The target is an NTP transferase domain-containing protein from Burkholderiales.

Target sequence: MSAIPAVIVIVPQAAPGQRGAAQRPAVSEALGERSVLAHTLHNVMASSLPMIVVTPPELAEEASRWVARRDVLVQEARPGPAGPREFHALARGVAARPDASGWLLLPADKPLVRPTVLQAVARALDDHAVAYAAHRGQRGFPLGFGTELFSELLRLEEDDGVRRLLVRYPAVSVPVDDPGVLQPLDSEADLVGLRARWPEVAAMSAHG

Starting minibinder sequence: MRRRRRFDDLTEEEVRRLAAAQPKNDEQARRILEANGFDPDDDDAEDAINYVIFESFLFYFYRRRRR

In silico complex, binder last:
């Protein structure tokens, strides 16, 4: 049985010191009949790629409806600089699937990253150490890493020099004909607009 | 600009600040770097561009959600 890449889904955490609506996770917002989180996890399931979900404790039960308990990694919010924390989440996900043929980094608030896009970036890792989805020249998620980066991914939090080494691997652009890879959910207006368009957007994925 | 900056001059703190602008392609990253004293024609310019873009993917996970 051939190894295939794994998807590391990471729930974004609020920045330290943020209050009010700016701290609300988009992943819990409803989008049609499901939450944003549920749509994202459903798409990864539909890609047939194995999945690890790294999540704060309060979303672990919902994530467990989509993946086995062992594939849900609970990570408490920690004070301090935001950047190194997300490296820790990525490293934990990679360590949970060390035999994968690569890893796809995907935020949990990306409900329009379709199964075919995940598969296309996964396939690009057969020939490239770093790959990402792009639409009309703009980069989006997922961001993929090949197995040659395993040790580097595990050390990103602990060794500033490792990040400089990673950038020596050119990232290949994987063009996709799906604008959903660029869909923001950064604001209330983004969510309202997506909800208004949801029947059209959902119908587009039914054909692909 | 009297003195050109090089890839090795980028600190982690600085690259995170540049990535906060969320460049979506090489041209956007290049313009950000040029505005900060980097020469786009230097032999390490591609490494600097890649560094900023890589950090912009990671910065996504801790940016604030806007109203």
């Amino acid at each position: 049985m051939s190894a295939i890449p794994a998807v590391i889904v990471i729930v974004p955490q609020a920045a330290p010191g943020q209050r009010g609506a700016a701290q609300r996770p988009a992943v819990s917002e409803a989008l049609g009949e499901r939450s944003v989180l549920a749509h994202t996890l459903h798409n990864v399931m539909a890609s047939s790629l194995p999945m690890i979900v790294v999540t704060p404790p309060e979303l672990a039960e919902e994530a467990s409806r989509w993946v086995a308990r062992r594939d849900v990694l609970v990570q408490e919010a920690r004070p301090g600089p935001a950047g190194p924390r997300e490296f820790h989440a990525l490293a934990r996900g990679v360590a949970a699937r060390p035999d994968a043929s690569g890893w796809l980094l995907l935020p949990a608030d990306k409900p329009l990253v379709r199964p075919t896009v995940l598969q296309a970036v996964a396939r690009a890792l057969d020939d490239h150490a770093v790959a990402y989805a792009a639409h009309r020249g703009q980069r989006g998620f997922p961001l993929g890493f090949g197995t040659e980066l395993f040790s580097e991914l595990l050390r990103l939090e602990e060794d500033d020099g490792v990040r400089r080494l990673l950038v020596r691997y050119p990232a290949v652009s994987v063009p996709v004909d799906d604008p959903g890879v660029l869909q923001p959910l950064d604001s209330e207006a983004d969510l309202v607009g997506l909800r208004a368009r949801w029947p059209e957007v959902a119908a587009m994925s039914a054909h692909g | 600009m009297r003195r050109r900056r090089r890839f090795d001059d980028l600190t982690e703190e600085e690259v995170r600040r540049l990535a906060a602008a969320q460049p979506k392609n090489d041209e956007q990253a290049r313009r950000i770097l040029e505005a900060n004293g980097f020469d786009p024609d230097d032999d390490d310019a591609e490494d600097a561009i890649n560094y900023v873009i890589f950090e912009s993917f990671l910065f996504y996970f801790y940016r604030r959600r806007r109203r």

All structures and binding effects described here are predicted by computation, and none has been measured in a laboratory.

What happens when F57I and F61Y are made together in the starting binder's third helix?

Result: The design is predicted to bind far more weakly, and no reliable complex emerges. Binder F57 lies against target Y132, R139, G140, F141 and L143, while F61 sits among I10, P12, E86, L105, P107 and F141. Losing one ring and adding a hydroxyl to the other could each disturb this largely nonpolar surface, but the pair cannot apportion the blame.

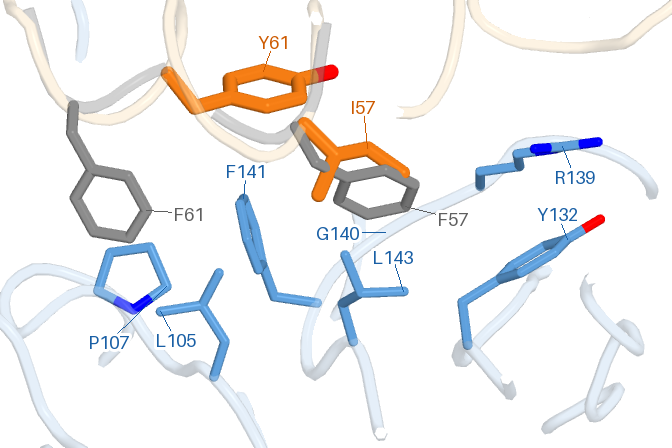
F57I and F61Y near target L105, Y132 and F141, with old side chains gray, new ones orange and target residues blue. Here and below, any dashes link polar atoms that lie close in one sampled model; the discussion ignores those that don't recur across predictions.

How does Y60Q, in the same helix, compare with the running best?

Result: Predicted binding is much weaker, with no dependable placement of the binder. Y60 rests against target P107, D109, K110 and F141 and hydrogen-bonds to D109 and K110. Glutamine can also form hydrogen bonds, but probably cannot replace the ring's reach and flat surface.

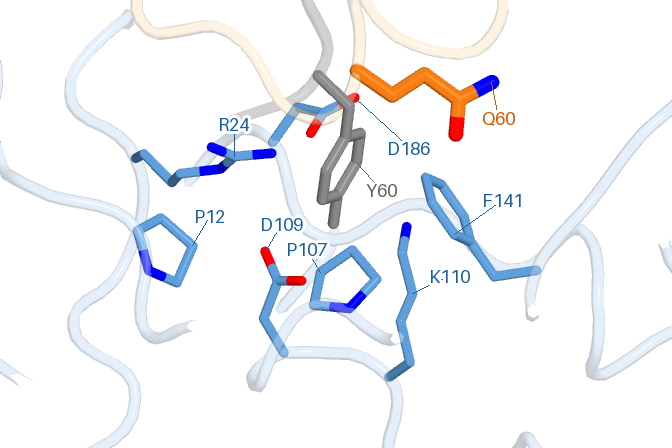
Y60Q beside target P107, D109, K110 and F141.

What does Y51N, earlier in that helix, do?

Result: This design is predicted to bind more weakly. The tyrosine touches target R164 and V167, whereas asparagine keeps only V167, and binder F7 loses its own contact with V167. The smaller side chain appears to cover this patch less well.

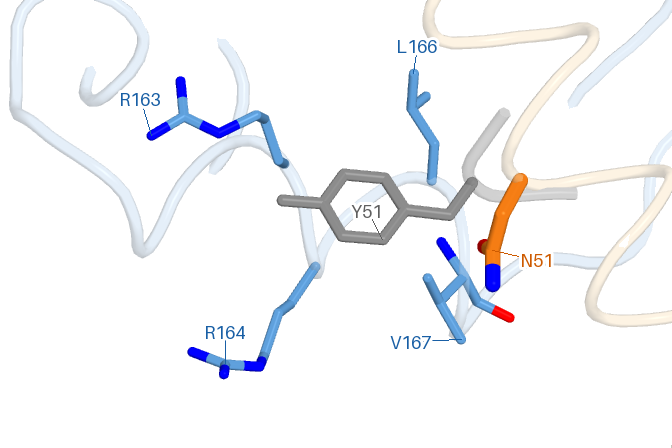
Y51N with target R164 and V167.

What is the effect of F61Y alone?

Result: The binder is predicted to bind far more weakly, and its position becomes uncertain. The only addition is a hydroxyl, which probably crowds the pocket around target I10, L105 and P107 or is buried without a partner. This substitution suffices for a loss like the first design's, so the cost of F57I remains unknown.

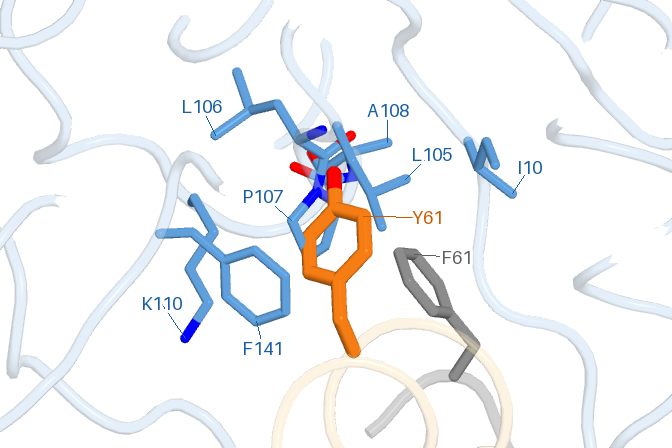
F61Y among target I10, L105, P107 and F141.

How do the neighboring substitutions F57S and L58G fare together?

Result: Much weaker binding is predicted, without a trustworthy pose. The design gives up both the ring lying against target Y132, F141 and L143 and the leucine touching F87. Glycine may also loosen the helix, and these effects cannot be separated.

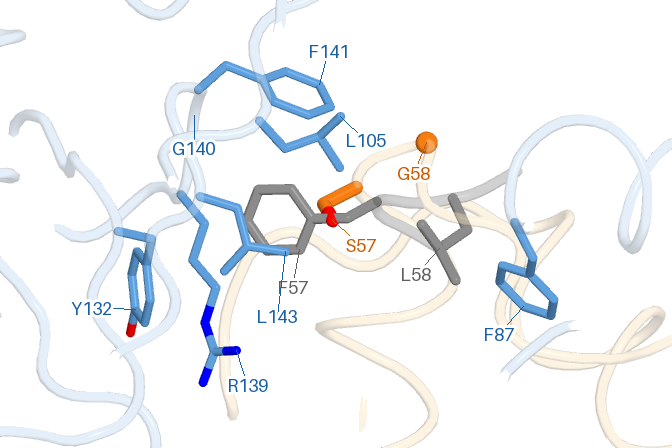
F57S and L58G near target F87, Y132, F141 and L143.

What follows from E55D, also in the third helix?

Result: The design is predicted to bind far more weakly and finds no clear binding position. Binder E55 forms a salt bridge with target R163. Aspartate keeps the charge but is one carbon shorter and less favorable in helices, so reach or helix stability may be at fault.

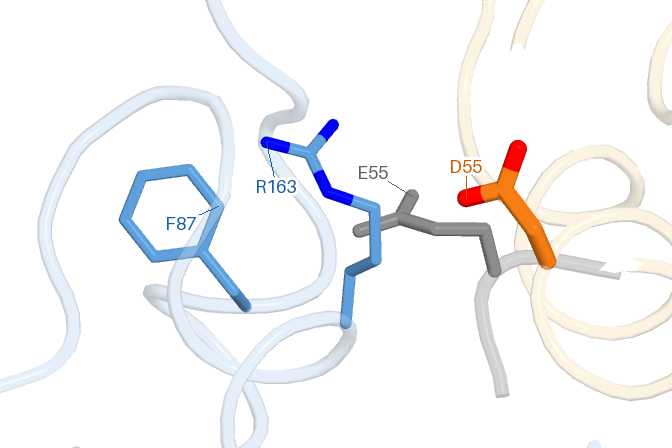
E55D with target F87 and R163.

What if F7V, in the binder's opening loop, is combined with F61Y?

Result: Predicted binding is again far weaker, and the complex is poorly defined. F7 leans on target R164 and V167, and its backbone hydrogen-bonds to R164. Since F61Y alone is already so costly, this design says little about valine at position 7.

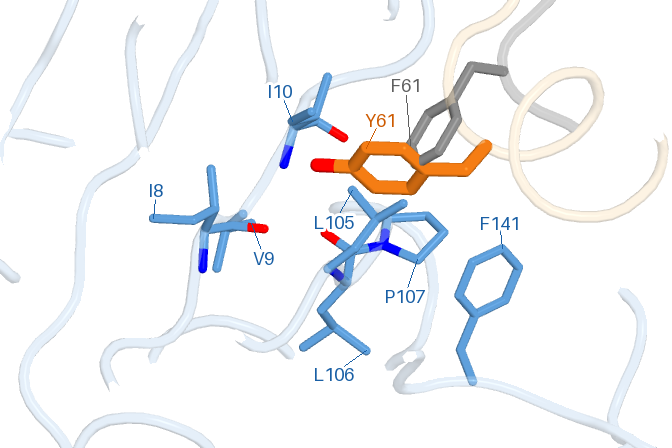
F61Y, from the design that also carries F7V, near target I10, L105 and F141.

How does the loop substitution T11S compare?

Result: The design is predicted to bind about as tightly as the running best, which remains the starting sequence. Threonine and serine both just graze target R164, so the missing methyl group seems to matter little.

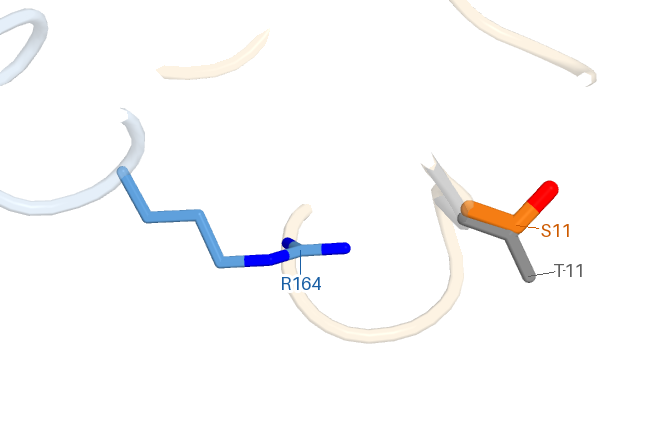
T11S beside target R164.

What does L10K, one residue earlier, do?

Result: This design is predicted to bind more tightly and becomes the running best. Leucine's backbone hydrogen bond to target R164 gives way to a salt bridge between lysine and target D160. The new pairing plausibly outweighs having a like charge near R164. Elsewhere, binder F61 gains contact with target L106, while F7 loses V167.

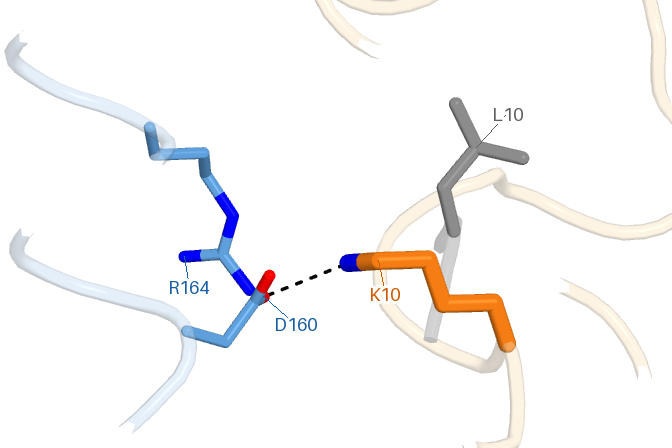
L10K with target D160 and R164.

With L10K carried forward, what does F54M do in the third helix?

Result: Binding is predicted to be far weaker, and no convincing complex forms. F54 nestles among target L143, F145, L156, L166 and V167. Methionine is also hydrophobic, which suggests that this site needs the bulk and rigidity of a ring.

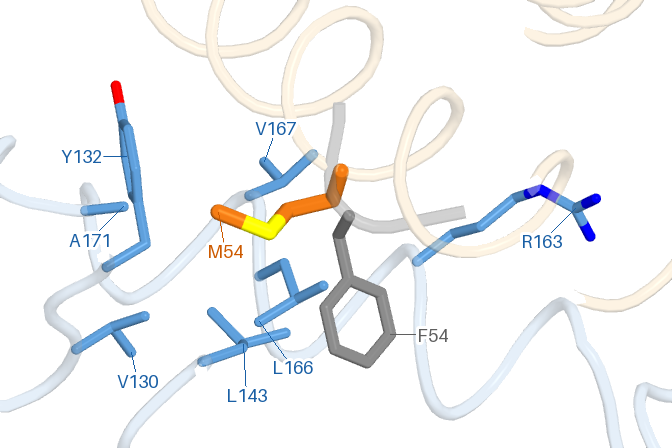
F54M near target L143, L166 and V167.

How does Y62F, at the end of that helix, fare?

Result: The design is predicted to bind much more weakly, with an unreliable pose. Y62 contacts target P84 and E86. Its hydroxyl may suit this partly polar spot, but it shows no hydrogen bond to the target, and the contacts do not explain so large a loss.

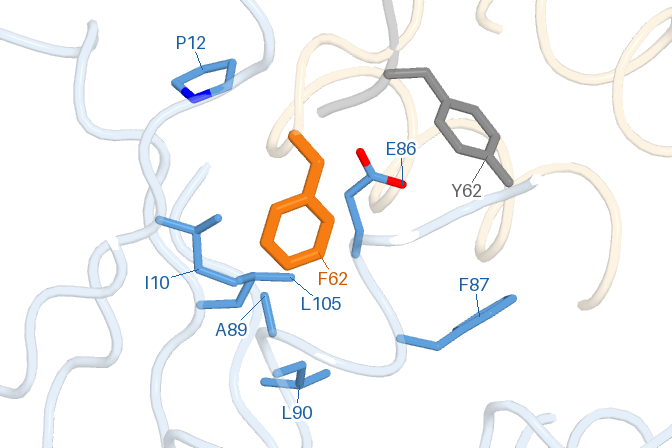
Y62F near target E86 and F87.

What happens with D47N in the third helix and R65M in the binder's tail?

Result: Far weaker binding is predicted. D47's salt bridge with target R168 disappears, leaving asparagine only brushing L166, and position 65 trades a faint contact with target A22 for one with A15. The binder shifts, and its Y60 loses the hydrogen bond to target K110. The lost salt bridge is a plausible cause, though neither substitution is tested alone.

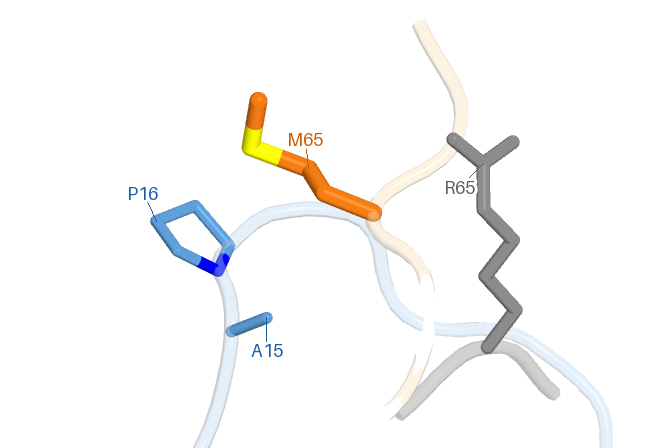
R65M, from the design that also carries D47N, near target A15 and P16.

What does P23Q do in the loop before the second helix?

Result: The binder is predicted to bind far more weakly and cannot be placed with confidence. P23's backbone hydrogen-bonds to target R139. Proline's rigidity may hold the loop in shape for that bond, a restraint glutamine lacks.

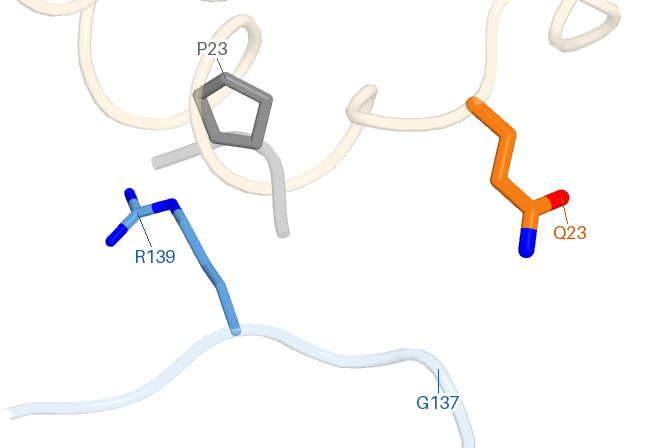
P23Q with target G137 and R139.

How do E12P, in the first helix, and the loop substitution K24R fare together?

Result: The design is predicted to bind more tightly, and both substitutions join the running best. Binder position 12 has no steady target contact before or after. Position 24 keeps its backbone hydrogen bond with target R139 but stops resting against Q138. Binder Q28 gains a hydrogen bond to Q138 and I53 gains contact with Y132, while P23 and S56 lose hydrogen bonds to R139. These exchanges do not clearly explain the gain, and neither substitution can be credited alone.

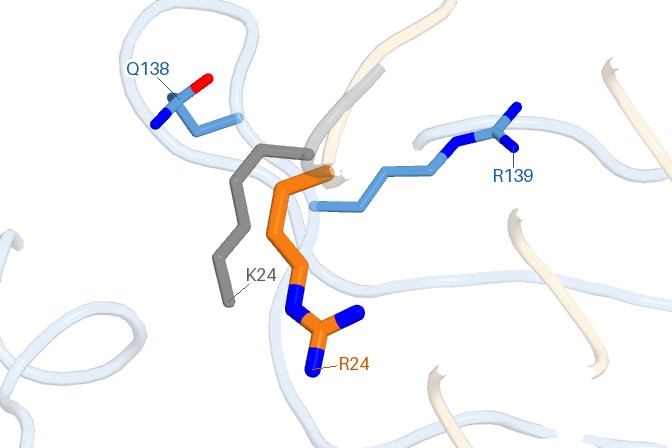
K24R, from the design that also carries E12P, beside target Q138 and R139.

What do N50Q and Y51M do together in the third helix?

Result: This design is predicted to bind more weakly than the running best. Position 50 stays peripheral, adding a glancing touch of target A171 to one with L166. Y51 now lies against target V162 and R163, whereas methionine contacts L166 instead. Taken with Y51N, this suggests a preference for the ring, although N50Q may contribute.

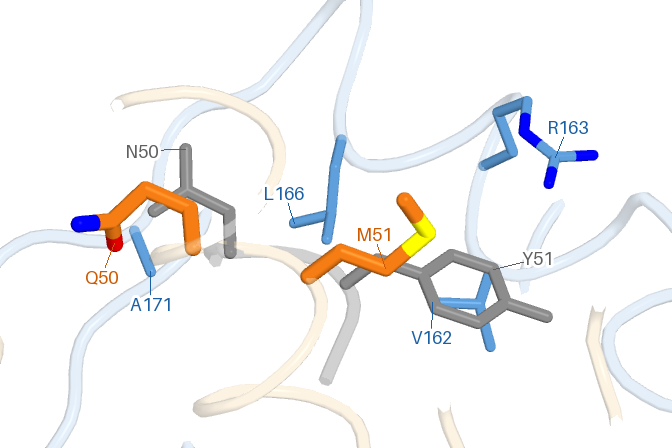
N50Q and Y51M near target V162, R163, L166 and A171.

The best design overall carries L10K, E12P and K24R, and is predicted to bind far more tightly than the starting binder, with a confidently modelled interface.

Final sequence: MRRRRRFDDKTPEEVRRLAAAQPRNDEQARRILEANGFDPDDDDAEDAINYVIFESFLFYFYRRRRR

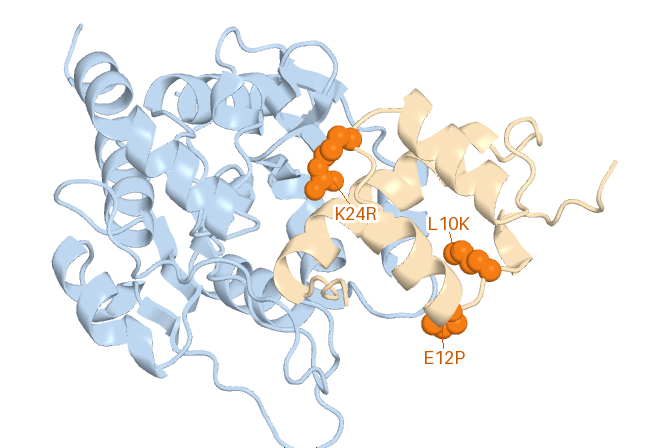
The whole final complex, with the target pale blue, the binder pale orange and side chains that differ from the start as orange spheres.

The predictions favor a binder whose third helix presents a cluster of aromatic side chains. They favor phenylalanine at 54 against target L143, F145 and L166, and at 61 among target I10, L105 and P107. Tyrosine is preferred at 60, where it hydrogen-bonds to target D109, and at 51 and 62. Binder F57 and L58 cover the target's Y132 and F141 patch and F87, respectively, though neither is changed alone.

Around this core, the predictions favor proline at 23 and glutamate at 55, which pairs with target R85 in the final complex. Lysine is favored over leucine at 10, although its salt bridge with target D160 is not among the final contacts. Proline at 12 and arginine at 24 are supported only as a pair, and position 11 accepts serine or threonine. The changes to avoid are replacing the core rings with smaller or flexible side chains, adding a hydroxyl at 61, removing the one at 62, shortening E55 and, less certainly, neutralizing D47.